Reading a minibinder interface with a DUF3263 protein

Target, a DUF3263 domain-containing protein from Serinicoccus: MGAASHVQQVEPPAGLSARDQEILDFENRHWTYAGSKEQGIKDLFDLSSTRYYQLLNQLIDNEAALAYKPLLIKRLRRDRSRRQRARSMRRLGMQS

Starting binder, 94 residues: SEEDEGVSDEELEELKEELRSIIRELKGYSLSSPEGERIGERIIDLVREVARRSHRRALRLLDLLTAEFFGDPDADGLLDAVSIIIDMLYAAQQ

Predicted structure:
């Protein structure tokens, strides 16, 4: 019946590729060694760090990503805002 | 941290000049172009190298990068990527 089929398989949301889902799953891991994360990016995605973080930054604003992993995306948005504010505050402190 | 106060500021000024040279090259291209992405990787590589040895100096390089791209929304991705890498390396060292 339809309920059993629904439970067995979750279709990816429209606008979110399999690669996008893998990036979000990878970001959701705990990383205690930065070199291991960078090596994982090369090994799993064949991406430079530049390209990986550009793609991640686009995904943070993707509403399908928010629907897929709402707690992760909300945390990543908050972390990005914190980093942007820190850069702005450091720039303002240079004026005195 | 305060441990960096015993290291010469001449080294930081050399690193800043290296970064300025890369930024000048980057500004010749669209940040989204293949060349812009490649040169952006050189900036990330430089900052990563510095951050491994000195979190404070890496932040000083990020300050320079932020100032150079002030008011340019196309640079937000690069600035955030550099910020993330600095934060990640610092966390790994604690």
């Amino acid at each position: 019946m339809g309920a059993a089929s629904h439970v067995q398989q979750v279709e990816p949301p429209a606008g979110l590729s399999a690669r996008d889902q893998e990036i979000l799953d990878f970001e959701n891991r705990h990383w205690t060694y930065a070199g291991s994360k960078e090596q994982g990016i090369k090994d799993l995605f064949d991406l430079s760090s530049t390209r990986y973080y550009q793609l991640l930054n686009q995904l943070i604003d993707n509403e399908a990503a928010l629907a897929y992993k709402p707690l992760l995306i909300k945390r990543l948005r908050r972390d990005r805002s914190r980093r942007q504010r820190a850069r702005s505050m450091r720039r303002l402190g240079m004026q005195s | 941290s305060e441990e960096d106060e015993g290291v010469s500021d001449e080294e930081l000024e050399e690193l800043k000049e290296e970064l300025r040279s890369i930024i000048r090259e980057l500004k010749g291209y669209s940040l989204s172009s293949p060349e812009g992405e490649r040169i952006g990787e050189r900036i990330i590589d430089l900052v990563r190298e510095v951050a491994r040895r000195s979190h404070r100096r890496a932040l000083r390089l990020l300050d320079l990068l932020t100032a150079e791209f002030f008011g340019d929304p196309d640079a937000d991705g690069l600035l955030d990527a550099v910020s993330i890498i600095i934060d990640m390396l610092y966390a790994a060292q604690q």

The mostly helical site spans target W31 to E38, target S48 to N57, and an arginine-rich stretch from target R80 to M94. All structures and binding effects here are computed predictions, not measurements. Each variant is compared with its parent, the best design so far. Residues belong to the binder unless marked as the target's.

1. Q: What does E37K/D63N do? A: It is predicted to bind much more weakly. In the parent, E37 on helix 3 forms a salt bridge with target R51, and D63 on helix 4 with target R90. The variant has no reliable pose, but reversing one charge and removing the other plausibly costs both pairings.

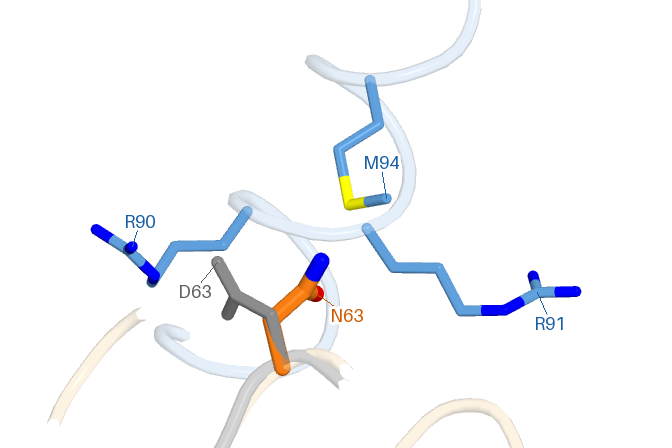
D63N, laid onto the parent's pose near target R90, R91 and M94, with the old side chain gray, the new one orange and target residues blue. In every panel, a dashed line is a polar contact in that particular model; some don't hold up in repeat predictions, and the text doesn't count them.

2. Q: How does D80V/A81S/I84P fare? A: It is expected to reduce affinity sharply. On the parent's helix 5, D80 pairs with target R83 and R87, while A81 and I84 rest against target Y53. The variant's placement is uncertain; the lost charge and a helix-breaking proline are both suspects.

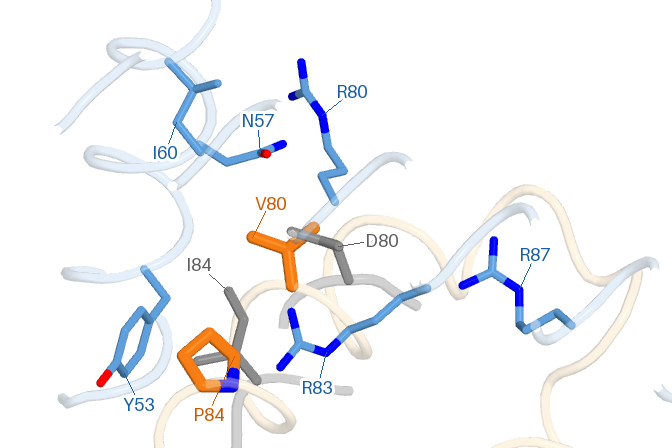
D80V and I84P with target Y53, R83 and R87.

3. Q: What about D63N/G77L/I85Y? A: Much weaker binding is predicted, with no dependable pose. The charge facing target R90 is again removed. G77 and I85 on helix 5 only graze target N57 and E38, respectively, and larger replacements may not fit.

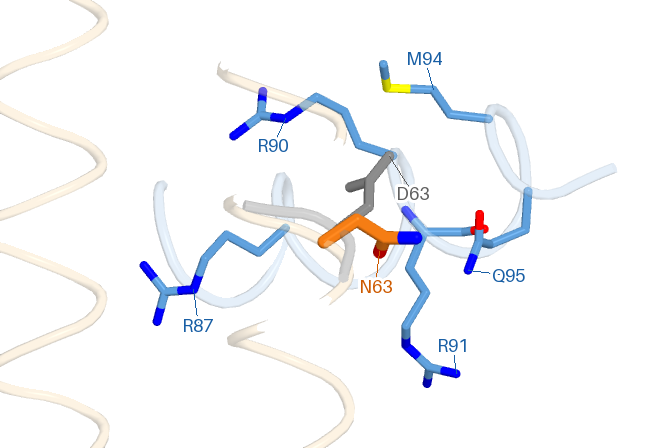
D63N with target R90, R91 and M94.

4. Q: What follows from G40Y/L79Y/A81V? A: The set is expected to reduce affinity greatly. In the parent, G40 brushes target T50, L79 lies against target R87, and A81 meets target Y53. Every edit adds bulk, suggesting crowding, though no trustworthy pose confirms it.

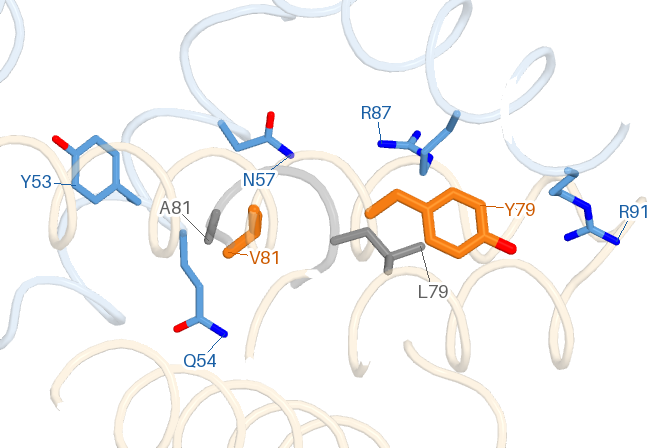
L79Y and A81V with target Y53 and R87.

5. Q: How does L59E/L62W/D80W compare? A: It is predicted to bind more weakly. W80 trades salt bridges with target R83 and R87 for packing against target L56, N57, I60 and R80. On helix 4, position 59 leaves target R90 to pair with target R83, which W62 also reaches. L79 and S83 lose their hydrogen bonds to target R87, so the new contacts apparently cannot replace the old polar network.

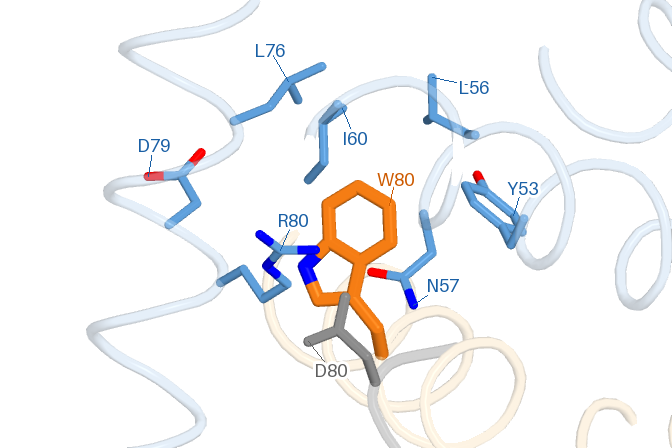
D80W with target L56, N57, I60 and R80.

6. Q: What does E37Y/F70W/L79E do? A: It is expected to reduce affinity substantially, and no pose is convincing. It removes the charge paired with target R51, enlarges a loop residue touching target R91, and replaces the leucine against target R87 with an acid. A nearby arginine seems no guarantee that added acid will help.

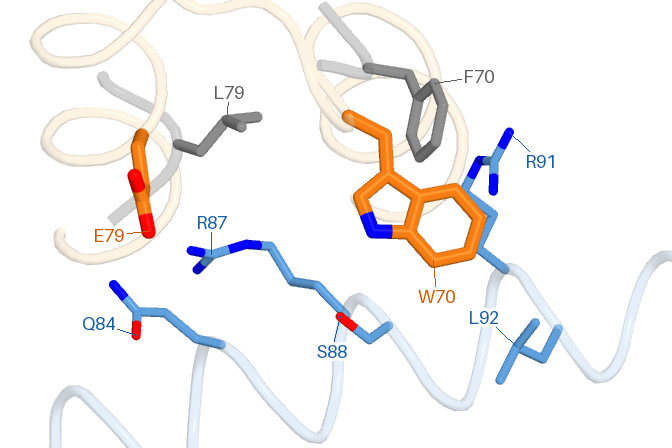
F70W and L79E, laid onto the parent's pose near target R87 and R91.

7. Q: What about E41D/D87E? A: This variant is predicted to bind much more tightly and becomes the parent. The shorter D41 on helix 3 keeps the hydrogen bonds to target T50 while giving up packing there. On helix 5, E87 keeps the salt bridge with target R82 and adds one with target R83, probably through its longer reach. L79 loses its backbone hydrogen bond to target R87. Neither edit can take sole credit.

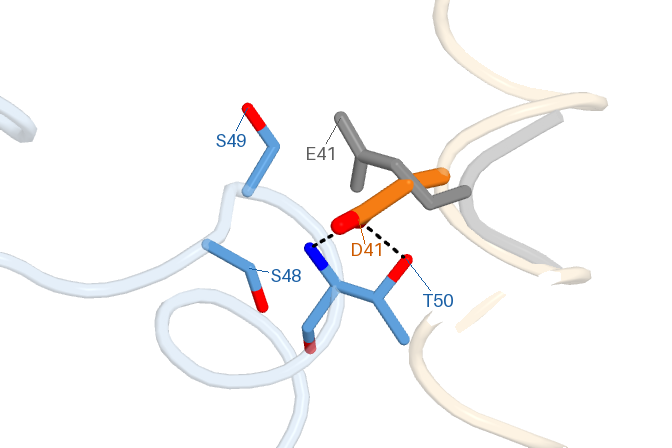
E41D with target S48, S49 and T50.

8. Q: How does L59K/L79W fare? A: Predicted binding is far weaker. The parent's leucines lie against target R90 and R87, respectively. Lysine may be repelled by these arginines and tryptophan may be too large, but the variant cannot be placed reliably.

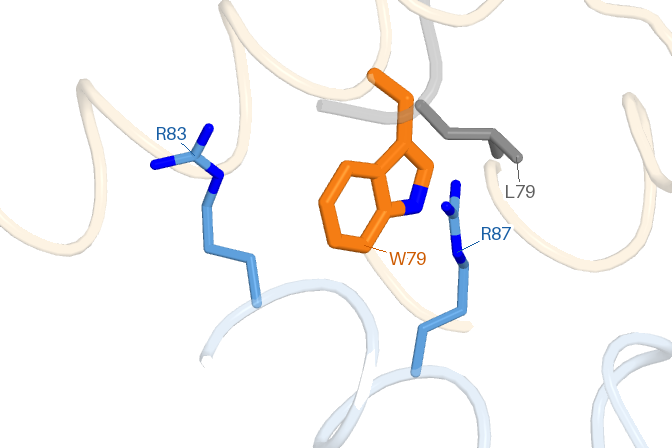
L79W with target R83 and R87.

9. Q: What follows from E3Y/L64F? A: The pair is expected to reduce affinity. Neither position, on helices 1 and 4, touches the target steadily before or after. Elsewhere, F70 loses its packing with target R91, and E87 its salt bridge with target R83. The contacts do not explain how the edits cause this.

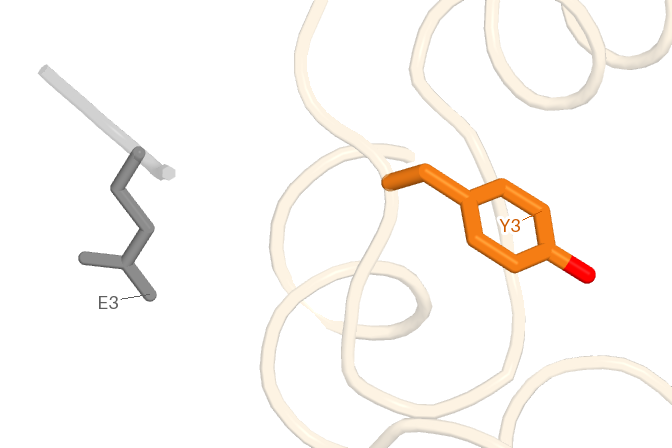
E3Y, with the parent laid onto the new pose and no target residue close enough to draw.

10. Q: How does E37D/L59H compare? A: It is predicted to bind much more weakly. E37 packs against target T50 and R51, with a backbone hydrogen bond to the first and a salt bridge to the second. D37 retains only the packing against target R51. H59 still touches target R90 as leucine does, so the acid's shorter reach is the likelier cause.

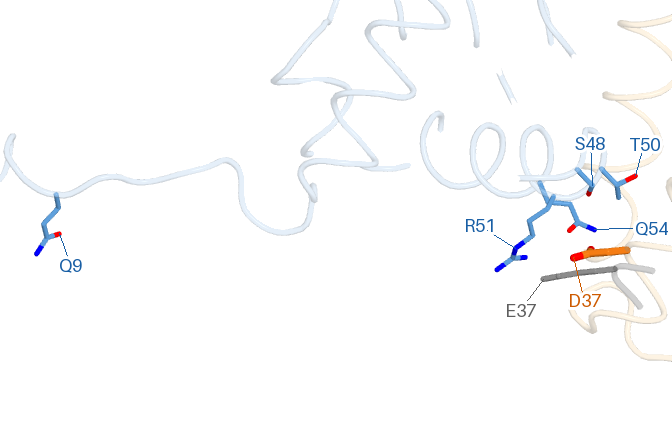
E37D with target S48, T50 and R51.

11. Q: What does D74E/L79V/L89E do? A: It is expected to enhance affinity greatly, and all three helix 5 edits pass into the new parent. Where L89 has no steady contact, E89 packs against target A34 and hydrogen-bonds to its backbone. R48 and I85 also gain contact with target A34, and M88 with target W31. V79 keeps the packing against target R87, while E74 just brushes target Q54. The newly engaged patch may explain the gain, though no edit is isolated.

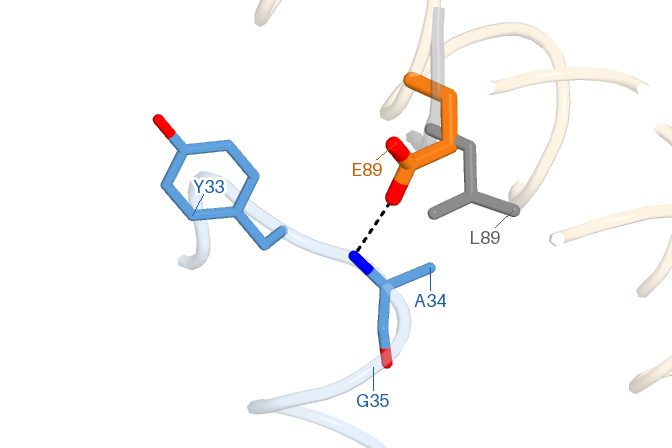
L89E with target Y33, A34 and G35.

12. Q: What about D41L/E74S/D80L? A: Weaker binding is predicted. L41 keeps its own backbone hydrogen bond to target T50 but lacks the aspartate's bonds to target S49 and T50. L80 exchanges salt bridges with target R83 and R87 for packing against target L56, N57 and I60. S74 gives up only a glancing contact, so the lost polar bonds at 41 and 80 probably matter more.

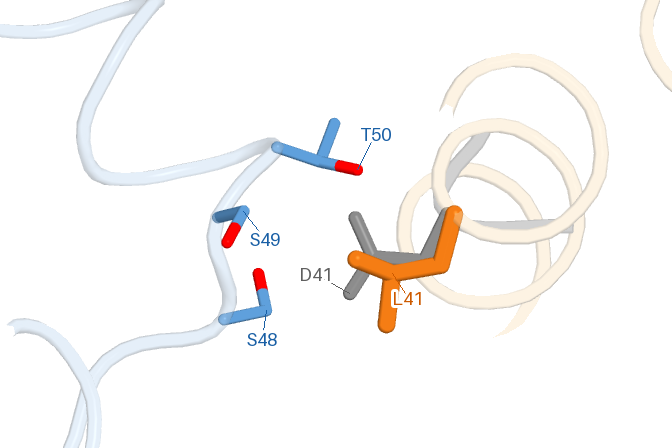
D41L with target S48, S49 and T50.

13. Q: How does D63M/E87W/M88Y fare? A: It is expected to reduce affinity severely, leaving no credible pose. The edits remove the acids paired with target R90, R82 and R83. Tyrosine may also fit less well than flexible M88 among target W31, Y33, A34 and K37.

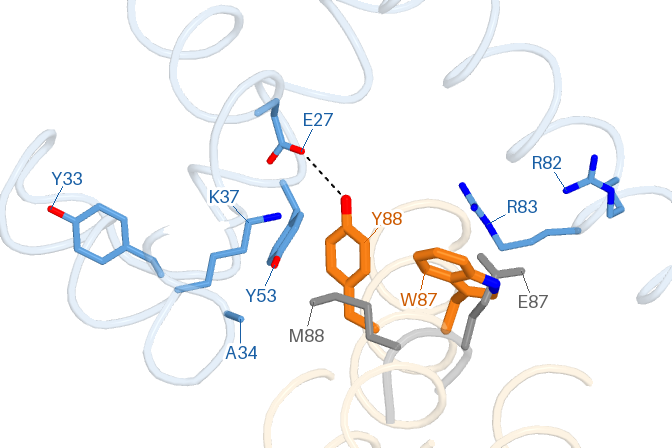
M88Y and E87W with target Y33, K37, R82 and R83.

14. Q: What follows from E37I/D80A/E89D? A: The variant is predicted to bind far more weakly. I37 packs against target T50 and R51 but loses the hydrogen bonds to target S48 and T50. A80 cannot pair with target R83 or R87, and the shorter D89 hardly reaches target A34. All three parts of the site lose polar contacts, and the costs may add up.

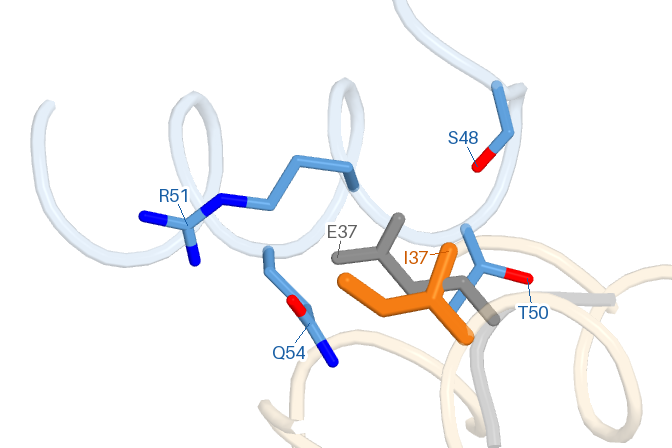
E37I with target S48, T50 and R51.

15. Q: How does V79L/M88E compare? A: It is expected to reduce affinity. Either residue at 79 packs against target R87. E88 forms a salt bridge with target K37 but gives up methionine's packing across target W31, Y33, A34 and K37. R48, I85 and E89 also lose contacts with target A34. One charge pair seems a poor exchange for that fit.

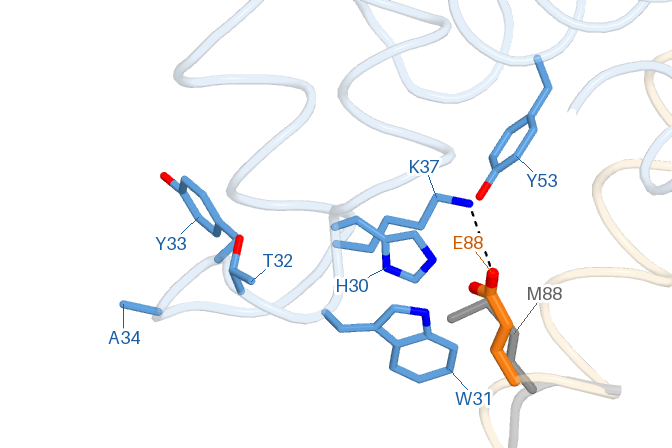
M88E with target W31, Y33, A34 and K37.

16. Q: What does L31Y/L59Q/E74L do? A: Predicted affinity is essentially unchanged, and the parent stays. Loop position 31 bonds to target Q54 through its backbone, which tyrosine preserves. Q59 loosens the contact with target R90, L74 no longer grazes target Q54, and E37 gains a salt bridge with target R51. These substitutions appear tolerated, although their effects could cancel.

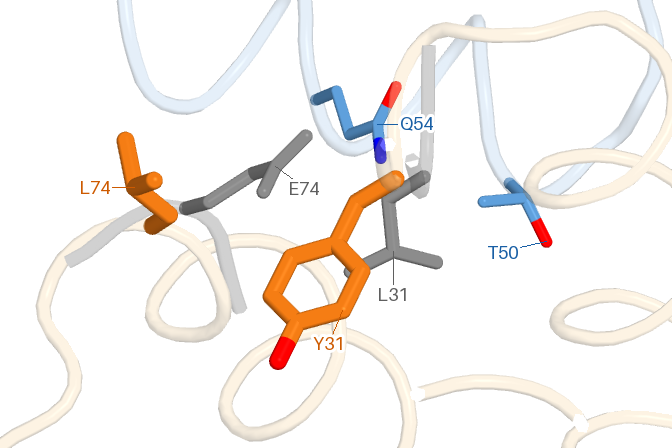
L31Y and E74L with target T50 and Q54.

17. Q: What about D63T/F70Y/E89Q? A: It is predicted to bind more weakly. T63 loses the salt bridge with target R90 and the packing against target M94. Q89 lets go of target A34, as do R48 and I85. Y70 makes fuller contact with target R91 than phenylalanine does, apparently too little to compensate.

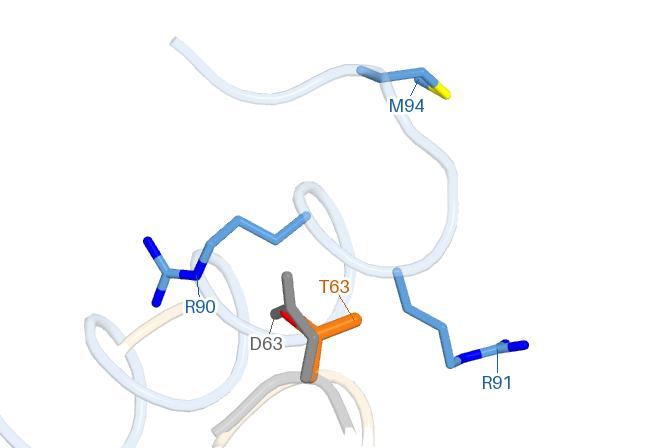
D63T with target R90, R91 and M94.

18. Q: How does R48K/A81R fare? A: The pair is expected to reduce affinity sharply. K48 on helix 3 keeps the salt bridge with target E38 but loses arginine's packing against target A34 and E38. R81 still meets target Y53, yet its bulk may shift the binder: L31 and E37 lose backbone hydrogen bonds to target Q54 and T50, respectively.

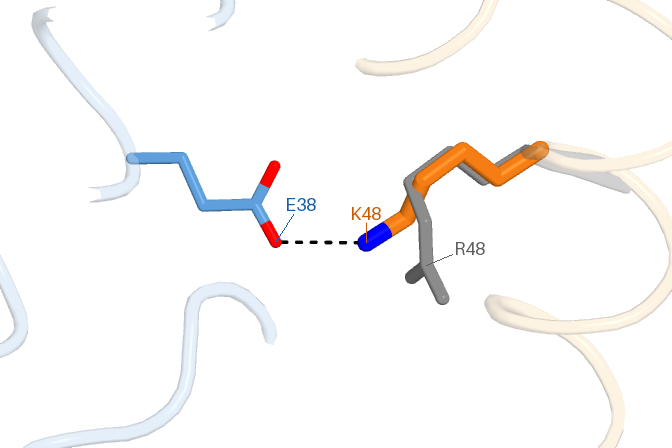
R48K with target E38, the parent laid onto the new pose.

The best design is variant 11, which carries E41D/D74E/L79V/D87E/L89E. It has a confidently modelled interface and is predicted to bind much more tightly than the start.

Final binder: SEEDEGVSDEELEELKEELRSIIRELKGYSLSSPEGERIGDRIIDLVREVARRSHRRALRLLDLLTAEFFGDPEADGLVDAVSIIIEMEYAAQQ

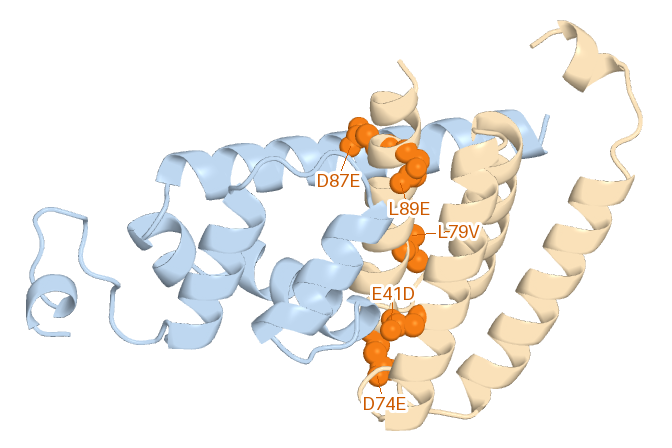
The final complex, with the target pale blue, the binder pale orange and side chains that differ from the start as orange spheres.

Because the edits come in groups, preferences at single positions are inferences. The predictions favor acids facing the target's arginines: D63 for target R90, D80 for target R83 and R87, and E87 for target R82 and R83. They also favor hydrogen-bonding acids of suitable length, with E37 and D41 along target S48 to R51, and E89 at the backbone of target A34.

For packing, they favor flexible M88 beside target W31 and Y33, small A81 and nonpolar I84 against target Y53, a modest aliphatic residue at 79 against target R87, and R48 spanning target A34 and E38. Positions 31 and 74 look more permissive. The predictions argue against replacing the key acids with neutral or hydrophobic residues, shortening E37 or E89, adding bulk at 79 or 81, putting positive charge at 37 or 59, and placing proline in helix 5.